# A minibinder against a HEAT repeat protein from Streptomyces mirabilis

The surface covered by the binder was formed mostly by helices of the target, a HEAT repeat domain-containing protein from Streptomyces mirabilis. It offered exposed aromatic and small aliphatic side chains alongside charged ones, and the 77-residue minibinder lay against it with its third and fourth helices. All structures and effects on binding described here were computed, not measured in a laboratory.

Target sequence: MAGGRCVNSAGVKGSCQPYADSRVRVWAVFGLRYGVDAGRRDALATVLACTRDEAAEVRRGACAALVSAPADSEVSDALAACLTDETEDVRVTAAVQLALRDDPRGDEILAALEAGDDEGPYFGQLYDVGRHRRKTDTAAPR

Starting binder sequence: MEPRLTREEARKILLKIIRESEDSKEKAKKLIKLVLRLGKQKDYDNLSFVFDALKERGYSYNFIDNVFFPAMGLAMQ

This is the structural model for those sequences.
Amino acid sequence: MAGGRCVNSAGVKGSCQPYADSRVRVWAVFGLRYGVDAGRRDALATVLACTRDEAAEVRRGACAALVSAPADSEVSDALAACLTDETEDVRVTAAVQLALRDDPRGDEILAALEAGDDEGPYFGQLYDVGRHRRKTDTAAPR
Amino acid sequence: MEPRLTREEARKILLKIIRESEDSKEKAKKLIKLVLRLGKQKDYDNLSFVFDALKERGYSYNFIDNVFFPAMGLAMQ
């Protein structure tokens, strides 16, 4: 049993755990982040599969859990696939993670958010991307 | 071996942390301890309650994720 691919009972979307409560699955994803940080390939494969879970909260958590994942096109491509997700939280989280990896594929989503309402739940994430893009950790170019 | 928290006990601890912490760093440290306890006990209902309560109180995904990721990572070791 490899930790690579999820299969769901519907056959339309991949799901890591098709019969488990999505809340249980999201906490499992949060715990797997530690394995991703430690370089465990089975943890990374499972988190990548969870970016395609049927539940939006699992998909968002999976995208967030990839923050320390290796610089690998497999990771960036999984995040990019989430840019067209039906759920805004997933789209924004994926766009943030791509931007932090210097991948521009989510930039239009982030620009639209900055042009609109900056006080949404994404303020912290947008702030972090802005600091990252300036490429200075303390002094923005002036 | 710590006993499981009832929903009401979890709520009281959460609200005390929010009310009594001097700054966001102290608050995050105390929340990590609470979430770690719940995670070690596999208390998924109270984990979800704490996460949702923080969202309801206006905490950003950045703040909440910075609590839950380290706590759940330690809980699963």

Each mutant was compared with the parent sequence, meaning the best design up to that point. Mutations were always in the binder, and the residues they contacted belong to the target.

## Around the target's Pro121 and Trp27

Glu22Lys and Ser60Gly changed two loop residues. Glu22 had no persistent contact, and Ser60 only grazed the target's Pro121. Predicted affinity decreased sharply. The new residues touched no more than the old ones, but binder Ser48 and Phe51 lost their contacts with target Trp27, while binder Phe69 gained one. Glycine may have loosened the loop, although the local contacts do not explain so large a loss.

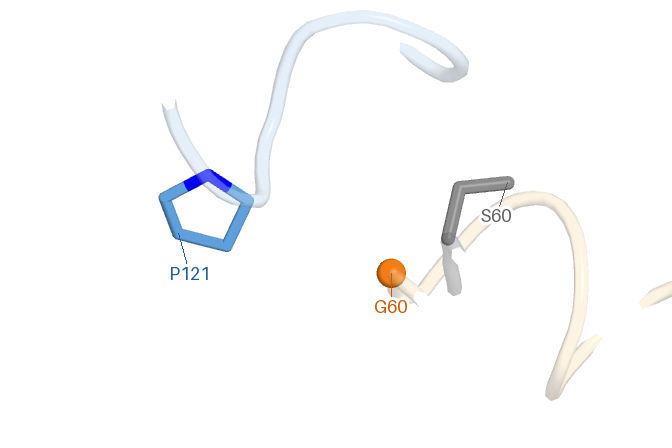
Ser60Gly beside target Pro121, with the old side chain in gray, the new one in orange and target residues in blue. In every panel, a dashed line is a polar contact in that particular model; the text counts only contacts that most of the models share.

Tyr44Ile and Lys55Asn both fell in helix 3, where Tyr44 packed against the target's Val24 and Trp27 and Lys55 had no regular partner. This mutant was a far poorer predicted binder, with no reliable placement on the target. Isoleucine may have lacked the reach and flat face that suit packing against tryptophan.

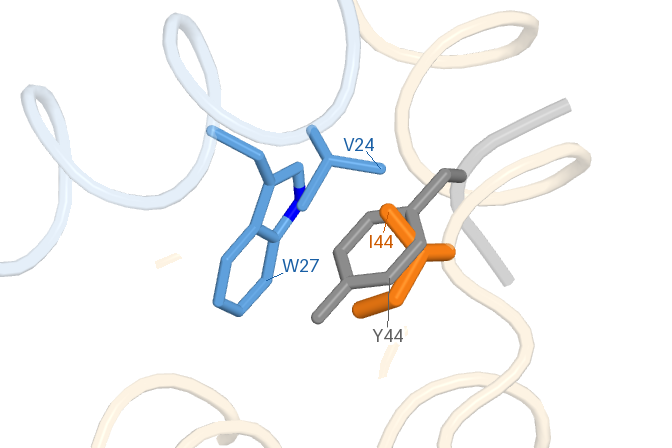
Tyr44Ile with target Val24 and Trp27.

Tyr61Val came with Gly73Ala. Tyr61 lay against target Arg60, Asp89 and Tyr122 and hydrogen-bonded to Asp89, whereas Gly73 skimmed Phe30, Gly31 and Tyr34. The pair was predicted to impair binding severely. Ala73 now packed on Tyr34, but Val61 only brushed Arg60, Pro121 and Gln125. Losing both the ring and its hydroxyl probably outweighed anything the added methyl group offered.

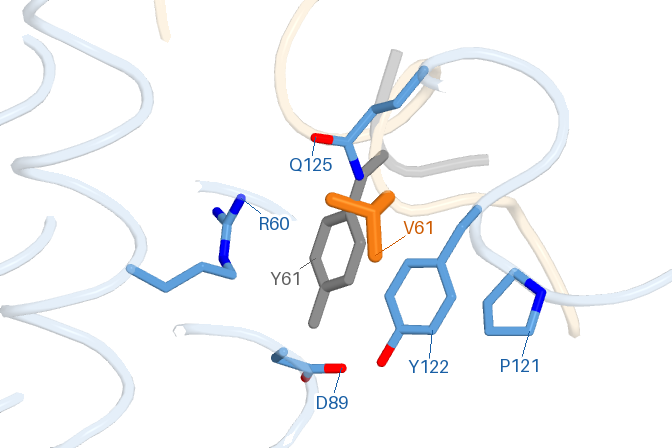
Tyr61Val with target Arg60, Asp89, Pro121, Tyr122 and Gln125.

## The target's Arg23, Gly124 and Phe30

Ser48Asp was paired with Asn62Ala. Ser48 touched target Arg23 and hydrogen-bonded to Trp27. Asn62 rested on Gly124 and Gln125, with hydrogen bonds to the Gly124 backbone and to Asp128. Predicted affinity increased, and this mutant became the parent sequence. Asp48 kept the bond to Trp27 and formed a salt bridge with Arg23, while binder Asp52 lost its own bridge to that arginine. Ala62 kept the packing without the hydrogen bonds, which were apparently dispensable, and binder Tyr61 and Met72 gained contacts with Gln125 and Trp27, respectively. A well-placed negative charge may have helped, but neither mutation was tested alone.

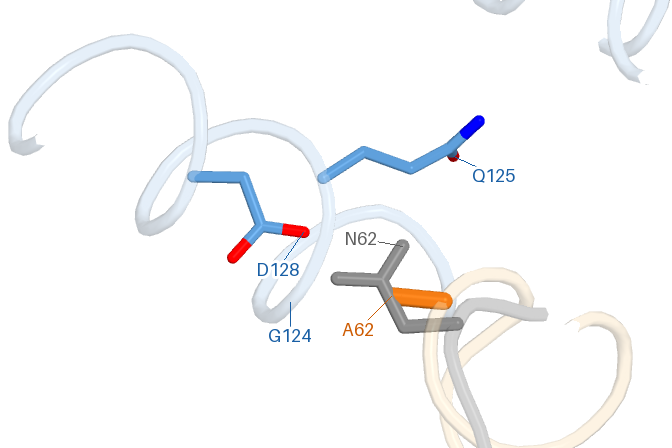
Asn62Ala with target Gly124, Gln125 and Asp128.

Leu47Phe and Phe51Arg replaced two residues that both packed on the target's Trp27. Together they were predicted to boost binding, and both were carried into the parent sequence. Phe47 spanned Trp27 and Phe30, while Arg51 lay along Val26 and Phe30 and formed a salt bridge with Glu57. Arginine can pack with its long stem and pair a charge at its tip, so the combination plausibly preserved aromatic coverage while engaging an acidic neighbor. Binder Gly39 and Lys42 also reached Trp27, although Asp48 lost its hydrogen bond there and came near the like-charged Glu57.

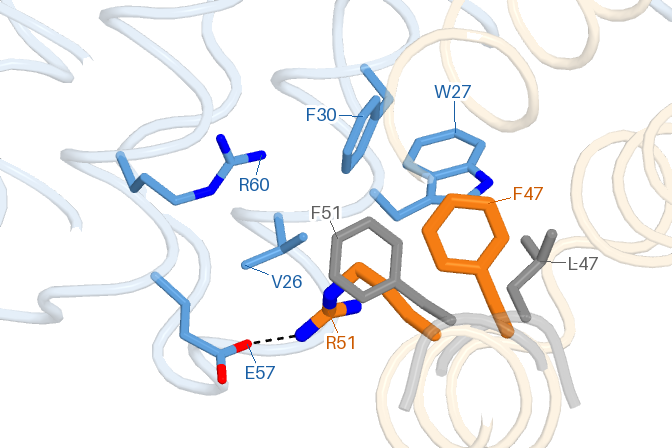
Phe51Arg and Leu47Phe with target Val26, Trp27, Phe30, Glu57 and Arg60.

## The target helix from Arg23 to Tyr34

Phe47Leu restored the earlier leucine in place of the ring on target Trp27 and Phe30, and Met76Ala shortened a side chain lying on Gly31 and Tyr34. Predicted affinity decreased steeply, and no dependable pose emerged. Both mutations removed hydrophobic bulk. Leucine had served in earlier designs, so either the loss of methionine mattered or the ring had become more important once position 51 was no longer aromatic.

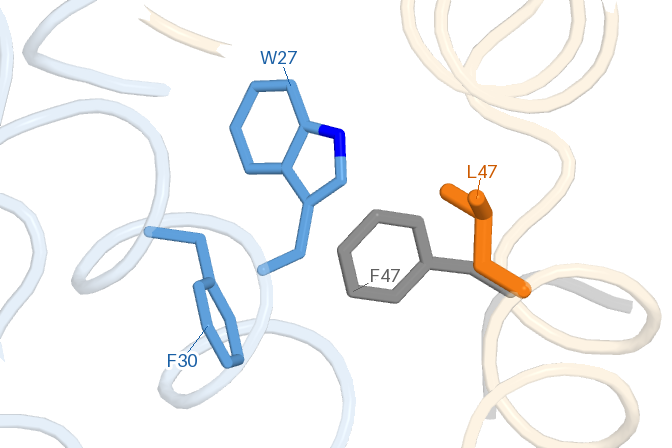
Phe47Leu, overlaid on the parent's pose, with target Trp27 and Phe30.

Asp45Glu lengthened a side chain that by now formed a salt bridge with target Arg23, while Met76Glu altered the residue covering Gly31 and Tyr34. The mutant was predicted to diminish binding greatly and could not be placed with confidence. Position 45 kept its charge, so the likelier cost was a carboxylate on a nonpolar patch, where it would have to shed water.

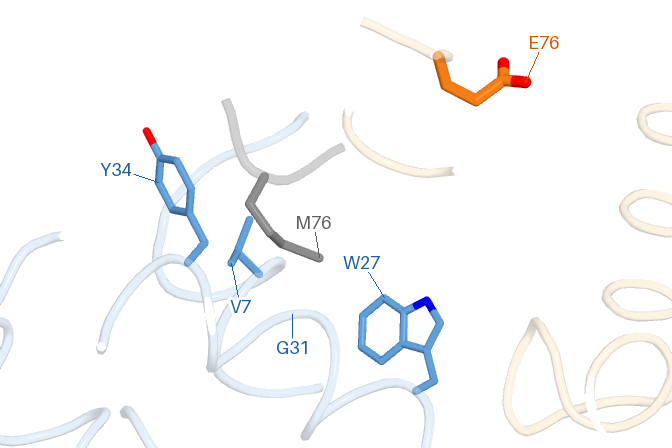
Met76Glu, overlaid on the parent's pose, with target Val7, Trp27, Gly31 and Tyr34.

Tyr59Leu changed a loop residue with no lasting target contact, and Met72Val changed one that stretched across target Trp27, Phe30 and Gly31. The result was a much poorer predicted binder whose position was uncertain. Valine is hydrophobic too, but it is short, branched and less suited to helices, and probably could not cover the same surface.

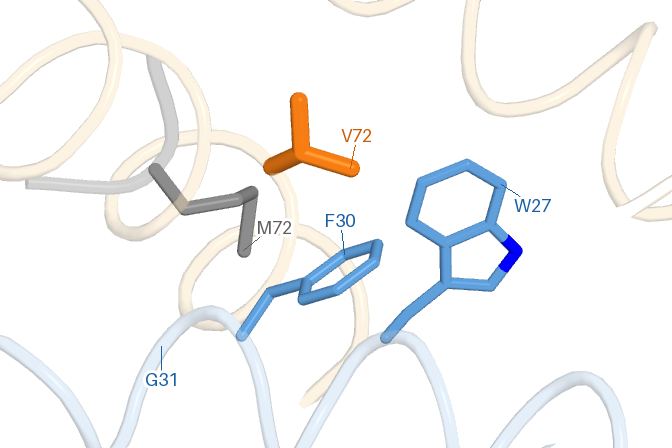
Met72Val with target Trp27, Phe30 and Gly31.

Phe47Tyr added a hydroxyl to the ring on target Trp27 and Phe30, and Ala62Val enlarged the residue against Gly124. These additions were predicted to impair binding heavily, leaving no trustworthy arrangement of the complex. The hydroxyl may have lacked a partner. Alternatively, valine's branching may have fitted poorly where both alanine and the larger asparagine had been accommodated.

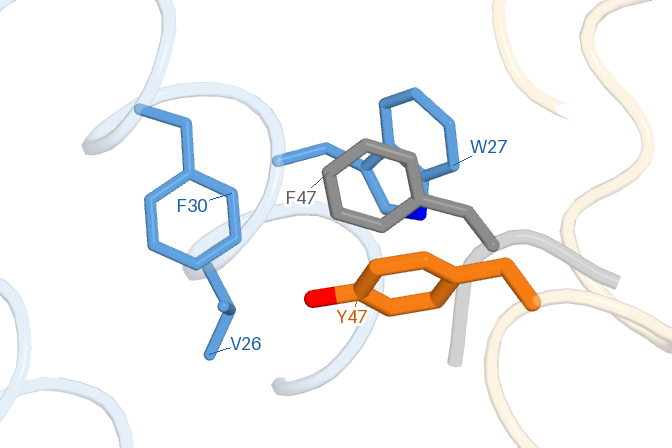
Phe47Tyr with target Val26, Trp27 and Phe30.

## Around the target's Glu57, Arg60 and Asp89

Tyr61Glu and Phe69Leu replaced two rings on helix 4. In this parent, Tyr61 packed among target Arg60, Asp89, Pro121, Tyr122 and Gln125, hydrogen-bonding to Asp89 and, backbone to backbone, to Pro121. Phe69 sat against target Phe30, Arg33, Ala64 and Ala65. Predicted affinity decreased drastically, and the binding mode was unresolved. Glutamate would have brought a negative charge toward Asp89, and leucine probably filled less of the phenylalanine's space.

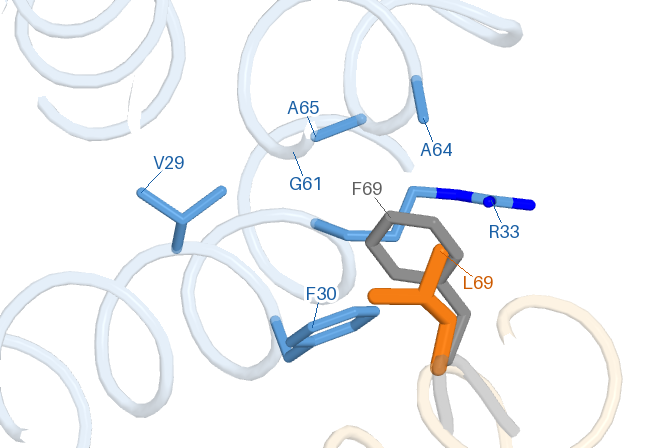
Phe69Leu, overlaid on the parent's pose, with target Val29, Phe30, Arg33, Gly61, Ala64 and Ala65.

Arg51Met and Lys55His changed residues that both now formed salt bridges with target Glu57, with Arg51 also lying on Val26 and Phe30. They were predicted to diminish binding strongly, and no convincing pose was found. Methionine could imitate arginine's stem but not its charge, and histidine is mostly neutral. That probably left Glu57 uncompensated near the binder's own Asp48 and Asp52.

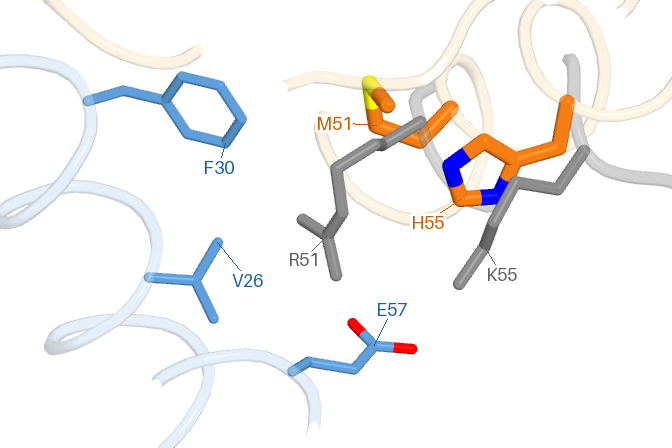
Arg51Met and Lys55His, overlaid on the parent's pose, with target Val26, Phe30 and Glu57.

Asp65Ser replaced the salt-bridge partner of target Arg60, and Gln77Glu changed the terminal residue resting on Tyr34. This was a far poorer predicted binder, without a well-defined placement. Serine is polar but cannot balance an arginine's charge, and the extra negative charge beside Tyr34 may also have been unfavorable.

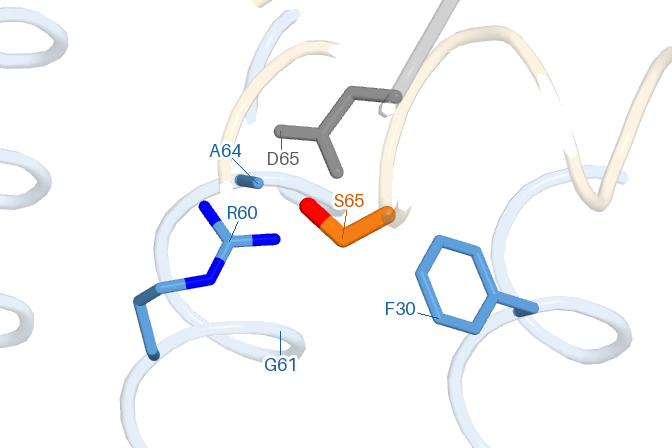
Asp65Ser, overlaid on the parent's pose, with target Phe30, Arg60, Gly61 and Ala64.

Asp45Tyr and Asp65Ile exchanged the aspartates paired with target Arg23 and Arg60, respectively, for larger, uncharged residues. Predicted affinity decreased by a wide margin, and the complex had no reliable geometry. Neither replacement could form a salt bridge. Together with the serine mutant, this suggested that position 65 needed charge more than general polarity or bulk.

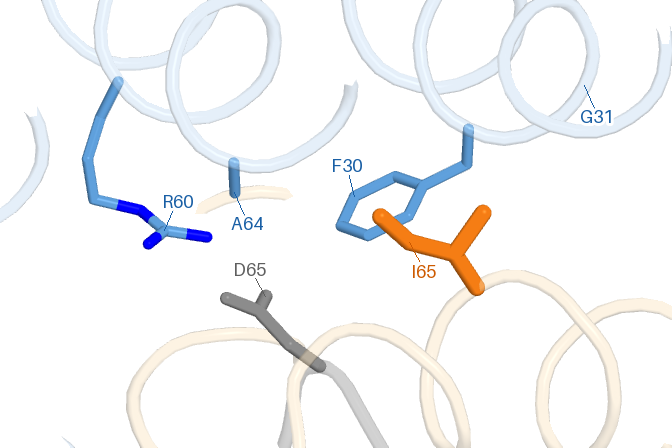
Asp65Ile, overlaid on the parent's pose, with target Phe30, Gly31, Arg60 and Ala64.

Tyr61Asn changed the tyrosine nestled by target Arg60, Asp89 and Tyr122, and Phe68Ile changed a ring lying on Phe30. The combination was predicted to impair binding greatly, with the pose left in doubt. Asparagine can donate hydrogen bonds but is much shorter than tyrosine. Like valine and glutamate, it probably could not reproduce the ring's broad packing, though the loss of Phe68 may have contributed.

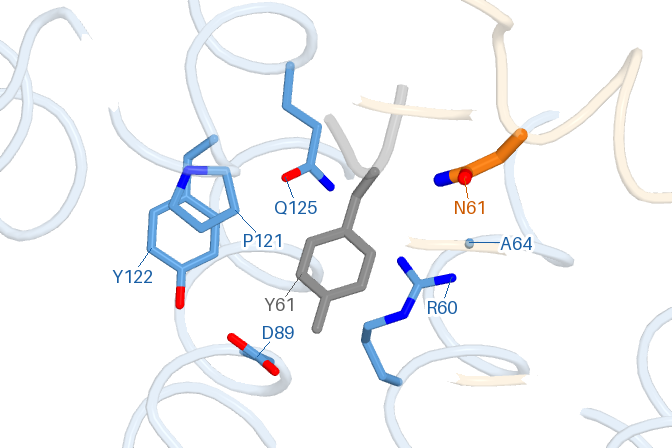
Tyr61Asn, overlaid on the parent's pose, with target Arg60, Ala64, Asp89, Pro121, Tyr122 and Gln125.

## The target's aromatic patch and the edge at Gly124

Met72Lys and Met76Tyr replaced the methionines that between them covered target Trp27, Phe30, Gly31 and Tyr34. The mutant was predicted to diminish binding severely and found no clear position. Lysine would have put a charge on a nonpolar surface, and a rigid tyrosine may have fitted poorly over Gly31. As with the other replacements at these positions, a flexible, unbranched hydrophobic chain was lost.

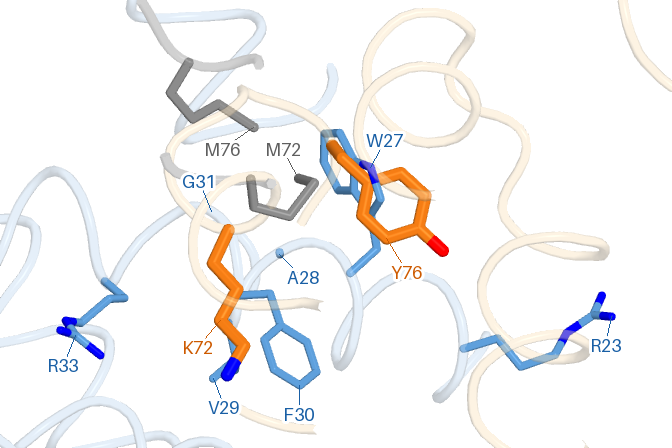
Met72Lys and Met76Tyr, overlaid on the parent's pose, with target Arg23, Trp27, Ala28, Val29, Phe30, Gly31 and Arg33.

Tyr44Glu altered the ring on target Val24 and Trp27, and Ser60Asn altered a loop residue in light contact with Pro121 and Gly124. Predicted affinity decreased greatly, and no credible pose remained. Although Arg23 lay nearby, glutamate, like isoleucine before it, presumably could not replace aromatic packing.

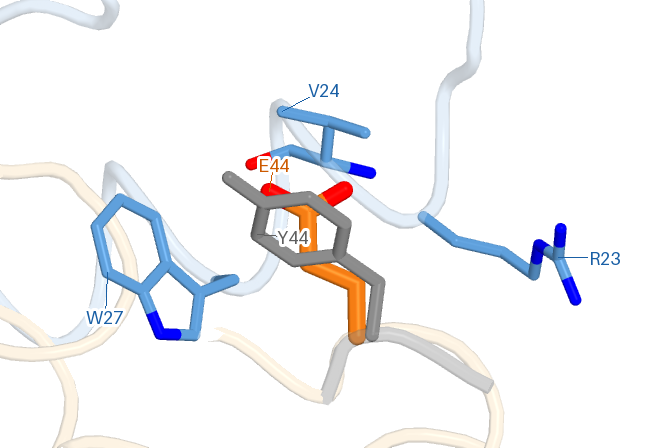
Tyr44Glu, overlaid on the parent's pose, with target Arg23, Val24 and Trp27.

Ser60Met enlarged the same serine at the fringe of target Pro121 and Gly124, while Ala75Asn changed a helix 4 residue with no consistent contact. This mutant was a much poorer predicted binder, and its placement was unreliable. The contacts offer little explanation. Serine may have helped shape the start of helix 4, which would fit the glycine and asparagine mutants too, and Asn75 may have weakened that helix.

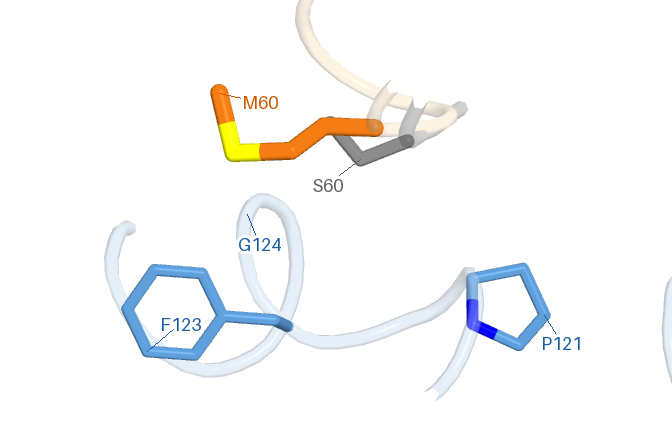
Ser60Met, overlaid on the parent's pose, with target Pro121, Phe123 and Gly124.

## The whole interface

The best design carried Leu47Phe, Ser48Asp, Phe51Arg and Asn62Ala. It was a better predicted binder than the starting design, with a confidently modelled interface.

Final binder sequence: MEPRLTREEARKILLKIIRESEDSKEKAKKLIKLVLRLGKQKDYDNFDFVRDALKERGYSYAFIDNVFFPAMGLAMQ

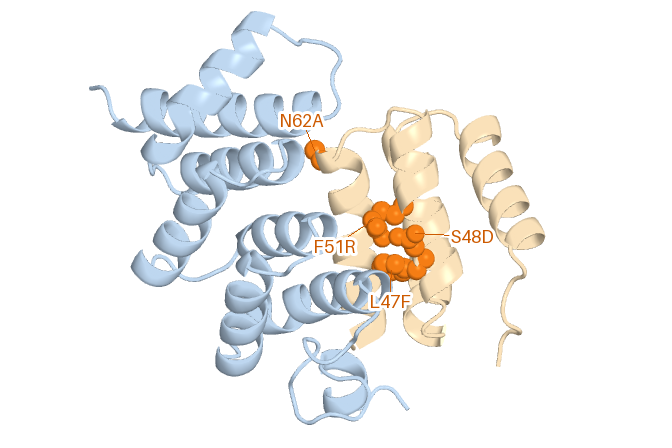
The final complex, with the target in pale blue, the binder in pale orange and side chains differing from the start as orange spheres.

Because mutations always came in pairs, preferences at individual positions remain inferences. The predictions favored broad hydrophobic coverage of the target's Trp27, Phe30, Gly31 and Tyr34, using aromatic rings at binder positions 44, 47, 68 and 69 and flexible methionines at 72 and 76. They also favored tyrosine at 61, where it could pack widely and reach the target's Asp89, with serine before it and a small alanine after it.

Around this core, the favored charges complemented the target's: binder Asp45 and Asp48 near Arg23, Arg51 and Lys55 toward Glu57, and Asp65 against Arg60. The predictions argued against shrinking the packing residues, putting charges on the nonpolar patch, removing those salt bridges, or assuming that a residue with little target contact was free to change.